The target is the head-to-tail stopper from Eubacteriales.

Target sequence: MVNAYRKALQSLWTGVCTVYVRVPSPTPDPATGRTVWAVEAVAEAVPCRLSFETLSETQDESSAAKVTQSVKLFLDPAVPLPAGSKLTVTQNGVTGEYVQSGEAAVYSNHKEVPLELFERWA

Starting minibinder sequence: SEEEEEEAERLLEVLPNFVKRTRDSKDPKAKRLRKQAERLIEEMARTGDPLAGLPRLRRLVREIRALQ

Modelled complex:
């Protein structure tokens, strides 16, 4: 009964998401002494839905109103999203890289995570 | 009521099938109804209340069937 809503929602999840983190290698770069970072997947190819929504922004007192797109990810609440992680999402044949840009809204059977484009590791 | 819950479950199955069928459609009316179906599914999943969305679900399914 409750599962009818979950099934309908999950039927929209045609994308796949892989979540990456950076972890320090045990040995620094011998030439520079700097930390060497490796990239590890903490969740692989999990079902998801990437959604885009147009927003109007009028809160900037110093410039003209702007129109932006909001990017939101729907997926299982159990999928880990550590701080600083990168999300690679493929949906409808298009792959993008993202980071979490705000707090997730967590519901009984899914969560909604605001995203922005990944530019580089912190 | 139990009858309304069963109705909601039956009608709710129409929406995912329509979304899949129209995913690549260029028809403006199909695109608009697909977006409405996606939003309604998401809203009903947030609340978990089978009857709160039923009037909108009935109306949307009627529009979808009329498009056919």
């Amino acid at each position: 009964m409750v599962n009818a809503y979950r099934k309908a929602l999950q039927s929209l999840w045609t994308g796949v998401c892989t979540v990456y983190v950076r972890v320090p290698s045990p040995t620094p770069d011998p030439a520079t002494g700097r930390t060497v970072w490796a990239v590890e997947a903490v969740a692989e190819a999990v079902p998801c839905r990437l959604s885009f929504e147009t927003l109007s922004e009028t809160q900037d007192e110093s410039s003209a109103a702007k129109v932006t797109q909001s990017v939101k990810l729907f997926l299982d609440p159990a999928v880990p999203l550590p701080a600083g992680s990168k999300l690679t999402v493929t949906q409808n044949g298009v792959t993008g890289e993202y980071v979490q840009s705000g707090e997730a809204a967590v519901y009984s059977n899914h969560k909604e995570v605001p995203l922005e484009l990944f530019e580089r590791w912190a | 009521s139990e009858e309304e819950e069963e109705e909601a479950e039956r009608l709710l199955e129409v929406l995912p099938n329509f979304v899949k069928r129209t995913r690549d459609s260029k028809d403006p009316k199909a695109k608009r109804l697909r977006k409405q179906a996606e939003r309604l599914i998401e809203e009903m999943a947030r609340t978990g209340d089978p009857l709160a969305g039923l009037p909108r679900l009935r109306r949307l399914v009627r529009e979808i069937r009329a498009l056919q």

All structures and binding outcomes described here were computed rather than measured, with each outcome resting on an assessment of the predicted interface.

## Round 1: M44F/R46N

The paired swap M44F/R46N was predicted to be strongly deleterious relative to the starting design. In the binder's second helix, F44 lay against target Y5 much as methionine had. R46 had formed a salt bridge with target E112, despite the like charge of target K72 nearby, whereas N46 hydrogen-bonded to target H110 instead. Losing the charge pair was a plausible cost, although the two swaps were not separated.

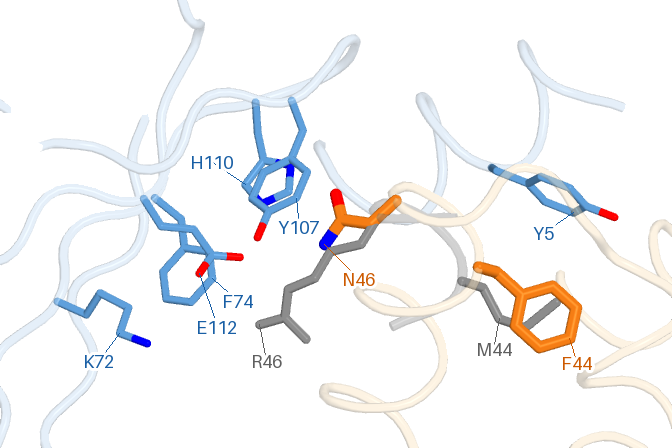
R46N and M44F near target Y5, Y107, H110 and E112, with old side chains gray, new ones orange and target residues blue. These views use one predicted model apiece and draw its polar contacts as dashes; the description keeps to bonds found in a majority of the models.

## Round 2: P16K/E42K

P16K/E42K was predicted to destabilize the complex severely. The variant could not be placed reliably on the target, so its contacts were unknown. Binder P16, in the first helix, had rested against target A8 and S11, and binder E42, in the second, had paired with target R49. Lysine might have crowded the former site or repelled the arginine at the latter.

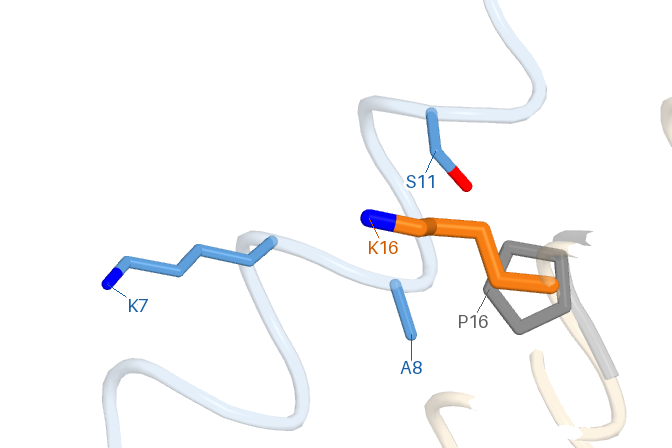
P16K, with the variant laid onto the earlier design's pose, beside target K7, A8 and S11.

## Round 3: E38L/P50I

E38L/P50I was predicted to be neutral, and the starting sequence remained the working design. Leucine in the second helix gave up the salt bridge to target R49 and only grazed that residue and target L12. In the third helix, I50 brushed target A4 and Y5. Binder R23 gained a hydrogen bond to target N92, but whether this offset the losses was unclear.

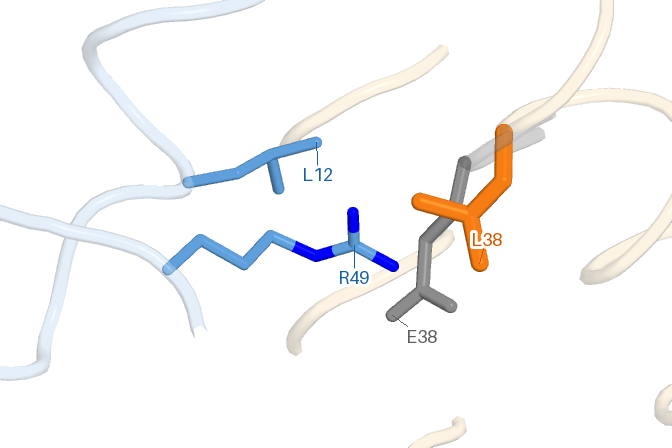
E38L beside target L12 and R49.

## Round 4: E38V/I41E

E38V/I41E came out far behind in the prediction, which yielded no dependable binding arrangement. Binder I41 had sat in a nonpolar patch formed by target A8, L9 and L12, where a carboxylate would probably be costly to bury. Valine at binder position 38 also removed a charged partner for target R49, so either swap could have contributed.

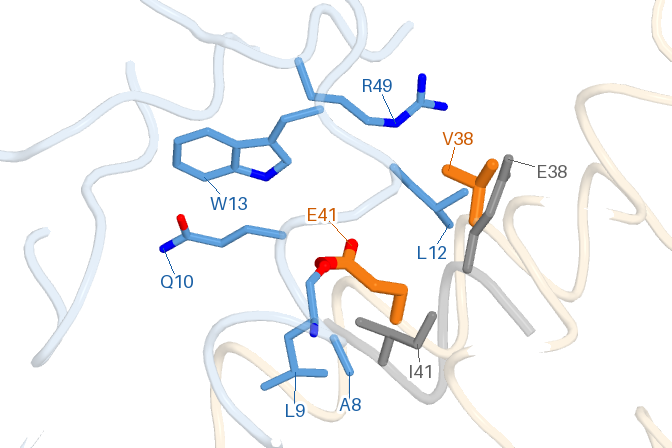
I41E and E38V with target A8, L9, L12 and R49.

## Round 5: R23S/G48Y

The loop swaps R23S/G48Y were predicted to be tolerated, without a clear gain, and were not kept. Serine lost the arginine's faint contact with target T14. Where glycine had only skimmed target Y5, tyrosine spread across target V2, Y5, S108 and N109 and hydrogen-bonded to N109. The broader contact showed that the modelled site had room for a large side chain.

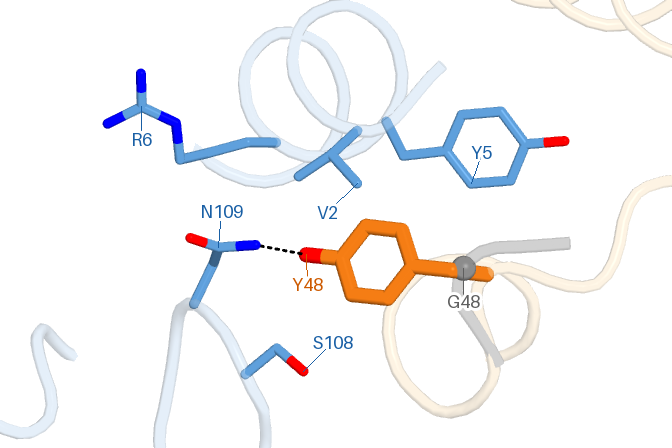
G48Y among target V2, Y5, S108 and N109.

## Round 6: R46Q

On its own, R46Q was predicted to be deleterious. Binder Q46 stayed against target Y107 and E112, but a hydrogen bond replaced the salt bridge to E112. The ionic pair therefore seemed to be worth more than relief from the positive charge of target K72, a reading consistent with the asparagine of round 1.

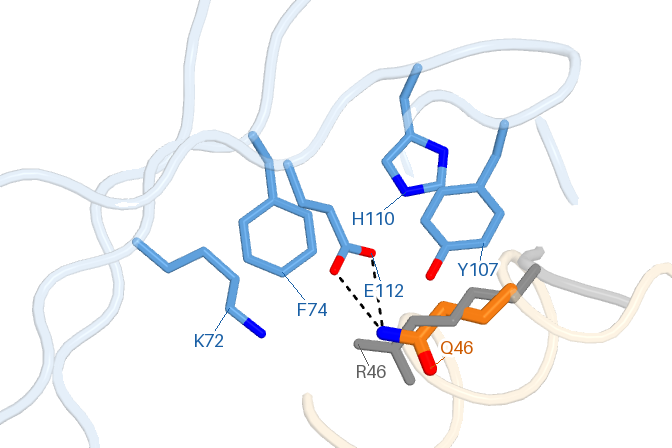
R46Q near target K72, Y107 and E112.

## Round 7: G48E/L67A

G48E/L67A came out ahead in the prediction and became the working design. Glutamate in the loop after the binder's second helix added a hydrogen bond to target S108, which glycine had no side chain to supply. Position 67, in the third helix, had no persistent target contact as leucine or alanine. The new bond was the more visible explanation, but neither swap was tested alone.

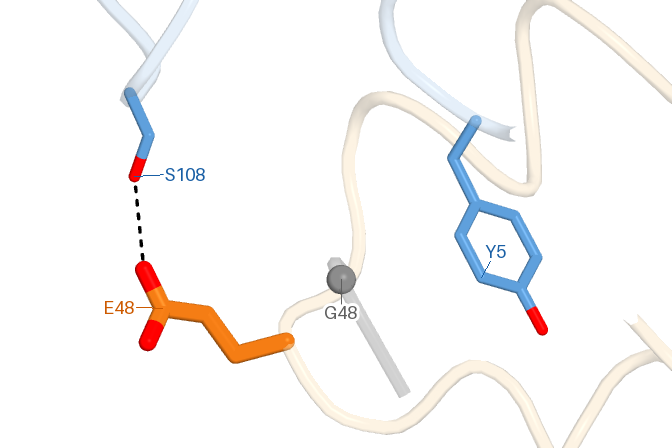
G48E beside target Y5 and S108.

## Round 8: E38Q

E38Q was predicted to destabilize the complex relative to the new working design. Binder Q38 still touched target R49, but it lost the salt bridge and the contact with target L12, from which binder I41 also drew away. Because glutamine is close to glutamate in size and shape, the result suggested that the negative charge mattered here.

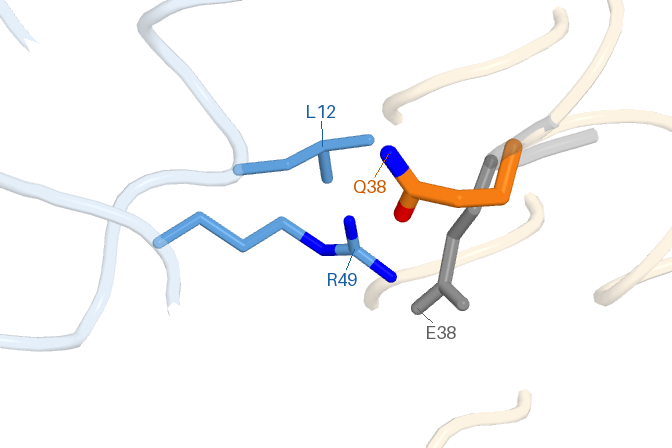
E38Q next to target L12 and R49.

## Round 9: T22V/A45V

The prediction for T22V/A45V was highly damaging. Binder position 22, in the first helix, made no lasting target contact before or after. In the second helix, A45 had touched target L9, and valine reached target Y5 as well. The added contact did not explain the decline. Valine may have been too bulky there, or these β-branched side chains may have sat poorly in the binder's helices.

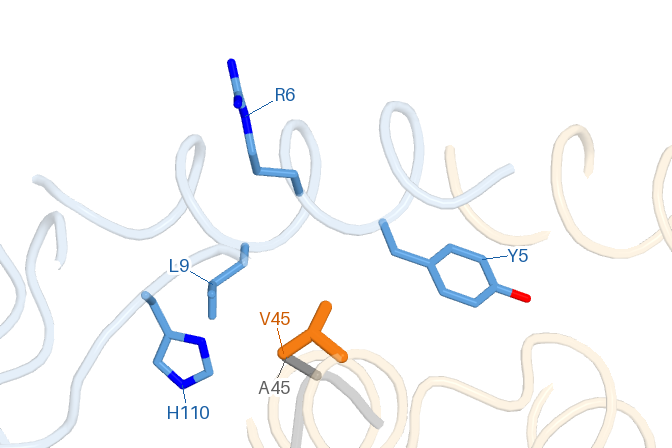
A45V with target Y5, L9 and H110.

## Round 10: E42W

With E42W, the design came out behind in the prediction. Tryptophan kept the contact with target F74 and extended to target L9 and L12, but it could not replace the salt bridge to target R49. Binder E38 lost its bridge to that arginine too. The extra nonpolar contact apparently failed to compensate for leaving R49 without these acidic partners.

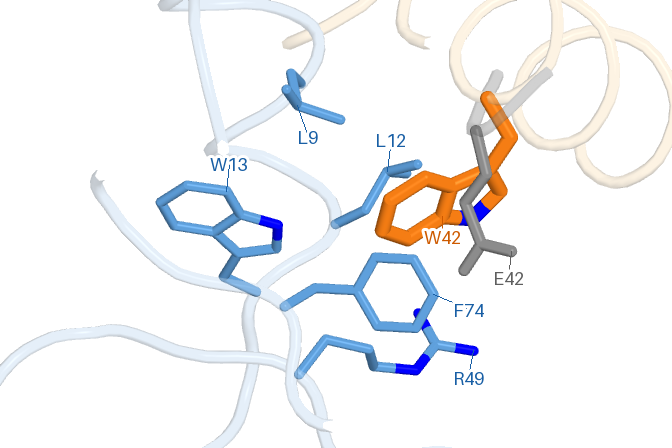
E42W among target L9, L12, R49 and F74.

## Round 11: P16A

P16A was predicted to be beneficial and was carried into the working design alongside G48E/L67A. Alanine touched target A8, as proline had. Elsewhere, binder R23 settled against target T14, and binder E48 met target Y5 and hydrogen-bonded to target N109, while binder L12 left target A4. Alanine restores the backbone amide hydrogen that proline lacks, so a more regular first helix may have seated the binder better.

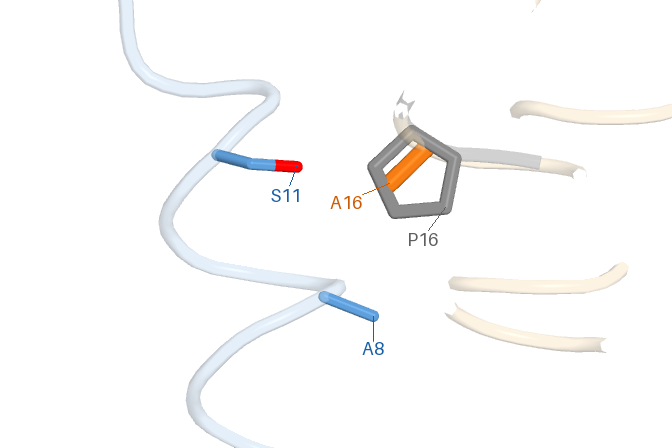
P16A facing target A8 and S11.

## Round 12: A16L

Enlarging the same residue through A16L was predicted to be strongly deleterious. Leucine reached target L12 in addition to A8, but binder E9, R23 and E38 lost their contacts with target A4, T14 and L12, respectively. Binder R39 also approached the like-charged target R49. The larger side chain probably shifted the binder out of place, a preference for small residues that would also fit round 2.

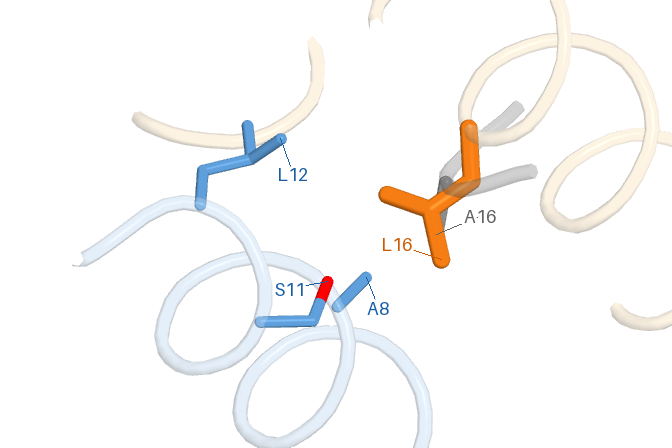
A16L against target A8, S11 and L12.

## Round 13: E48K/P50N

E48K/P50N was predicted to be damaging. Binder K48 hydrogen-bonded to target S108, giving up the glutamate's contact with target Y5 and its bond to N109. Binder N50 formed a hydrogen bond to Y5, which proline had only grazed. Polar contacts alone were evidently insufficient, although the decline could not be assigned to either swap.

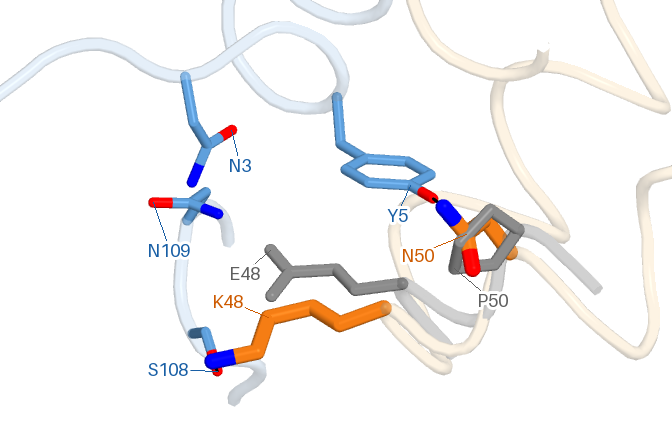
E48K and P50N near target Y5, S108 and N109.

## Round 14: E38L

Introduced alone, E38L was predicted to destabilize the complex greatly. Leucine remained against target R49 without a salt bridge and lost target L12, while binder R23 and E48 slipped from their target partners. The result contrasted with round 3, where E38L had accompanied P50I in the starting design. The companion swap or the different background may have masked the cost there, but the contacts did not settle which.

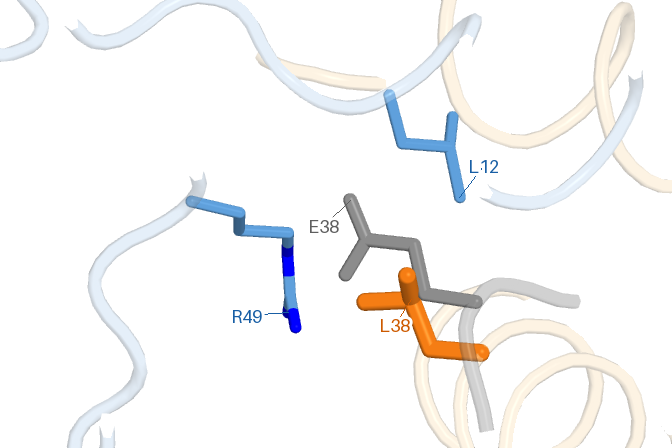
E38L with target L12 and R49.

## Round 15: R23L/E38R

R23L/E38R fell far behind the working design in the prediction. Binder L23 lost the loop's contact with target T14. Binder R38 still lay against target L12 and R49, but it set a positive charge where glutamate had supplied a negative one. Repulsion from R49 was a likely contributor, although the effect of R23L was not isolated.

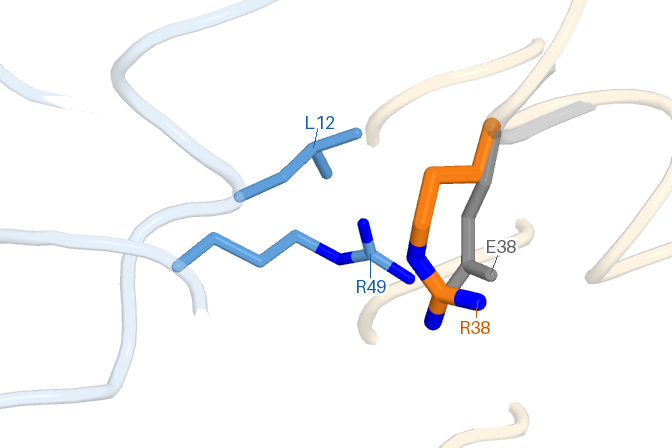
E38R alongside target L12 and R49.

## Round 16: E3A

E3A was predicted to be neutral and was not retained. Neither glutamate nor alanine near the start of the binder's first helix made sustained contact with the target. Both residues suit a helix, so little change was consistent with a position outside the interface.

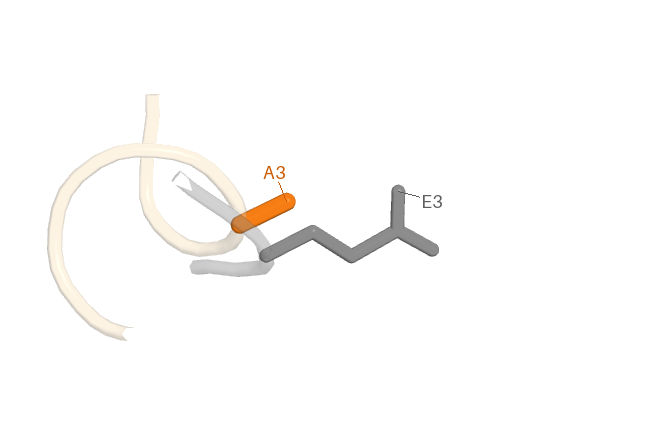
E3A, with no target residue close enough to be drawn.

## Round 17: L12N/P50V

L12N/P50V was predicted to be severely deleterious. Binder N12 remained against target Y5 and A8, placing a polar amide on a largely nonpolar surface that leucine had covered. Binder V50 touched target A4 and Y5 and made a backbone hydrogen bond to Y5, but binder R23, E38 and E48 each lost contacts. The loss of leucine's hydrophobic packing was a plausible cause, though inseparable from P50V.

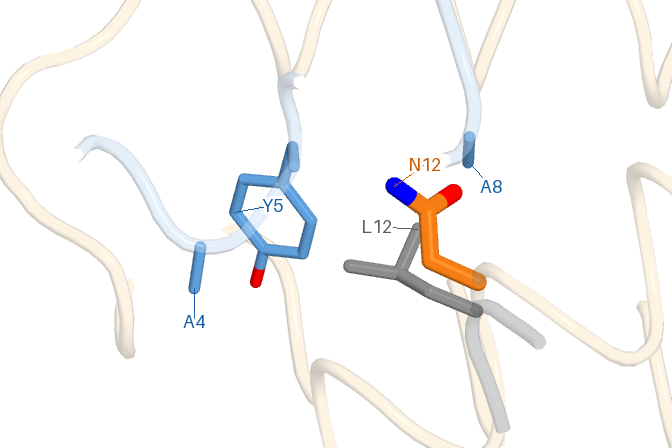
L12N against target A4, Y5 and A8.

## The final design and the target's preferences

The best design overall was that of round 11, carrying P16A/G48E/L67A. It came out ahead of the starting design in the prediction, and its interface was modelled with confidence.

Final sequence: SEEEEEEAERLLEVLANFVKRTRDSKDPKAKRLRKQAERLIEEMARTEDPLAGLPRLRRLVREIRAAQ

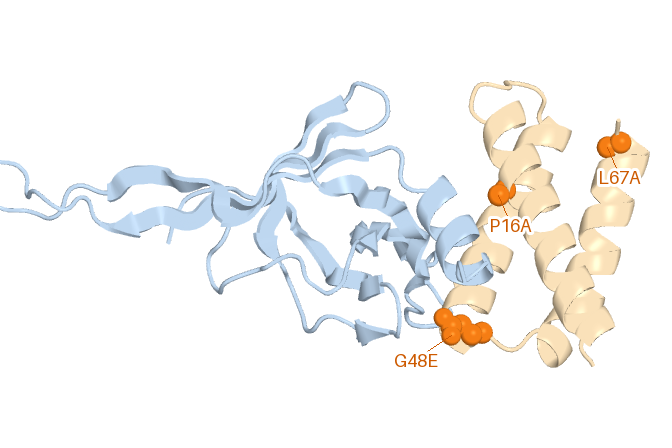
The whole final complex, with the target pale blue, the binder pale orange and side chains that differ from the start as orange spheres.

The predictions favored nonpolar side chains over the target's helical surface at Y5, A8, L9 and L12, supplied by binder L12, V19, I41, M44 and A45. Variants with polar residues at binder positions 12 or 41 fared poorly, although each carried a second swap. Small residues were preferred at the close approaches, clearly for alanine at position 16 and tentatively at position 45.

Around this patch, the predictions favored complementary charges: binder E38 and E42 for target R49, and binder R46 for target E112. Each position suffered when its charge was removed by a single swap. Glutamate at binder position 48, near target Y5, S108 and N109, belonged to the best design, though its contribution was never isolated. The changes to avoid, on this computed evidence, were bulk or proline at position 16, polar groups in the nonpolar patch, positive charge facing target R49, and trading a salt bridge for more hydrophobic contact.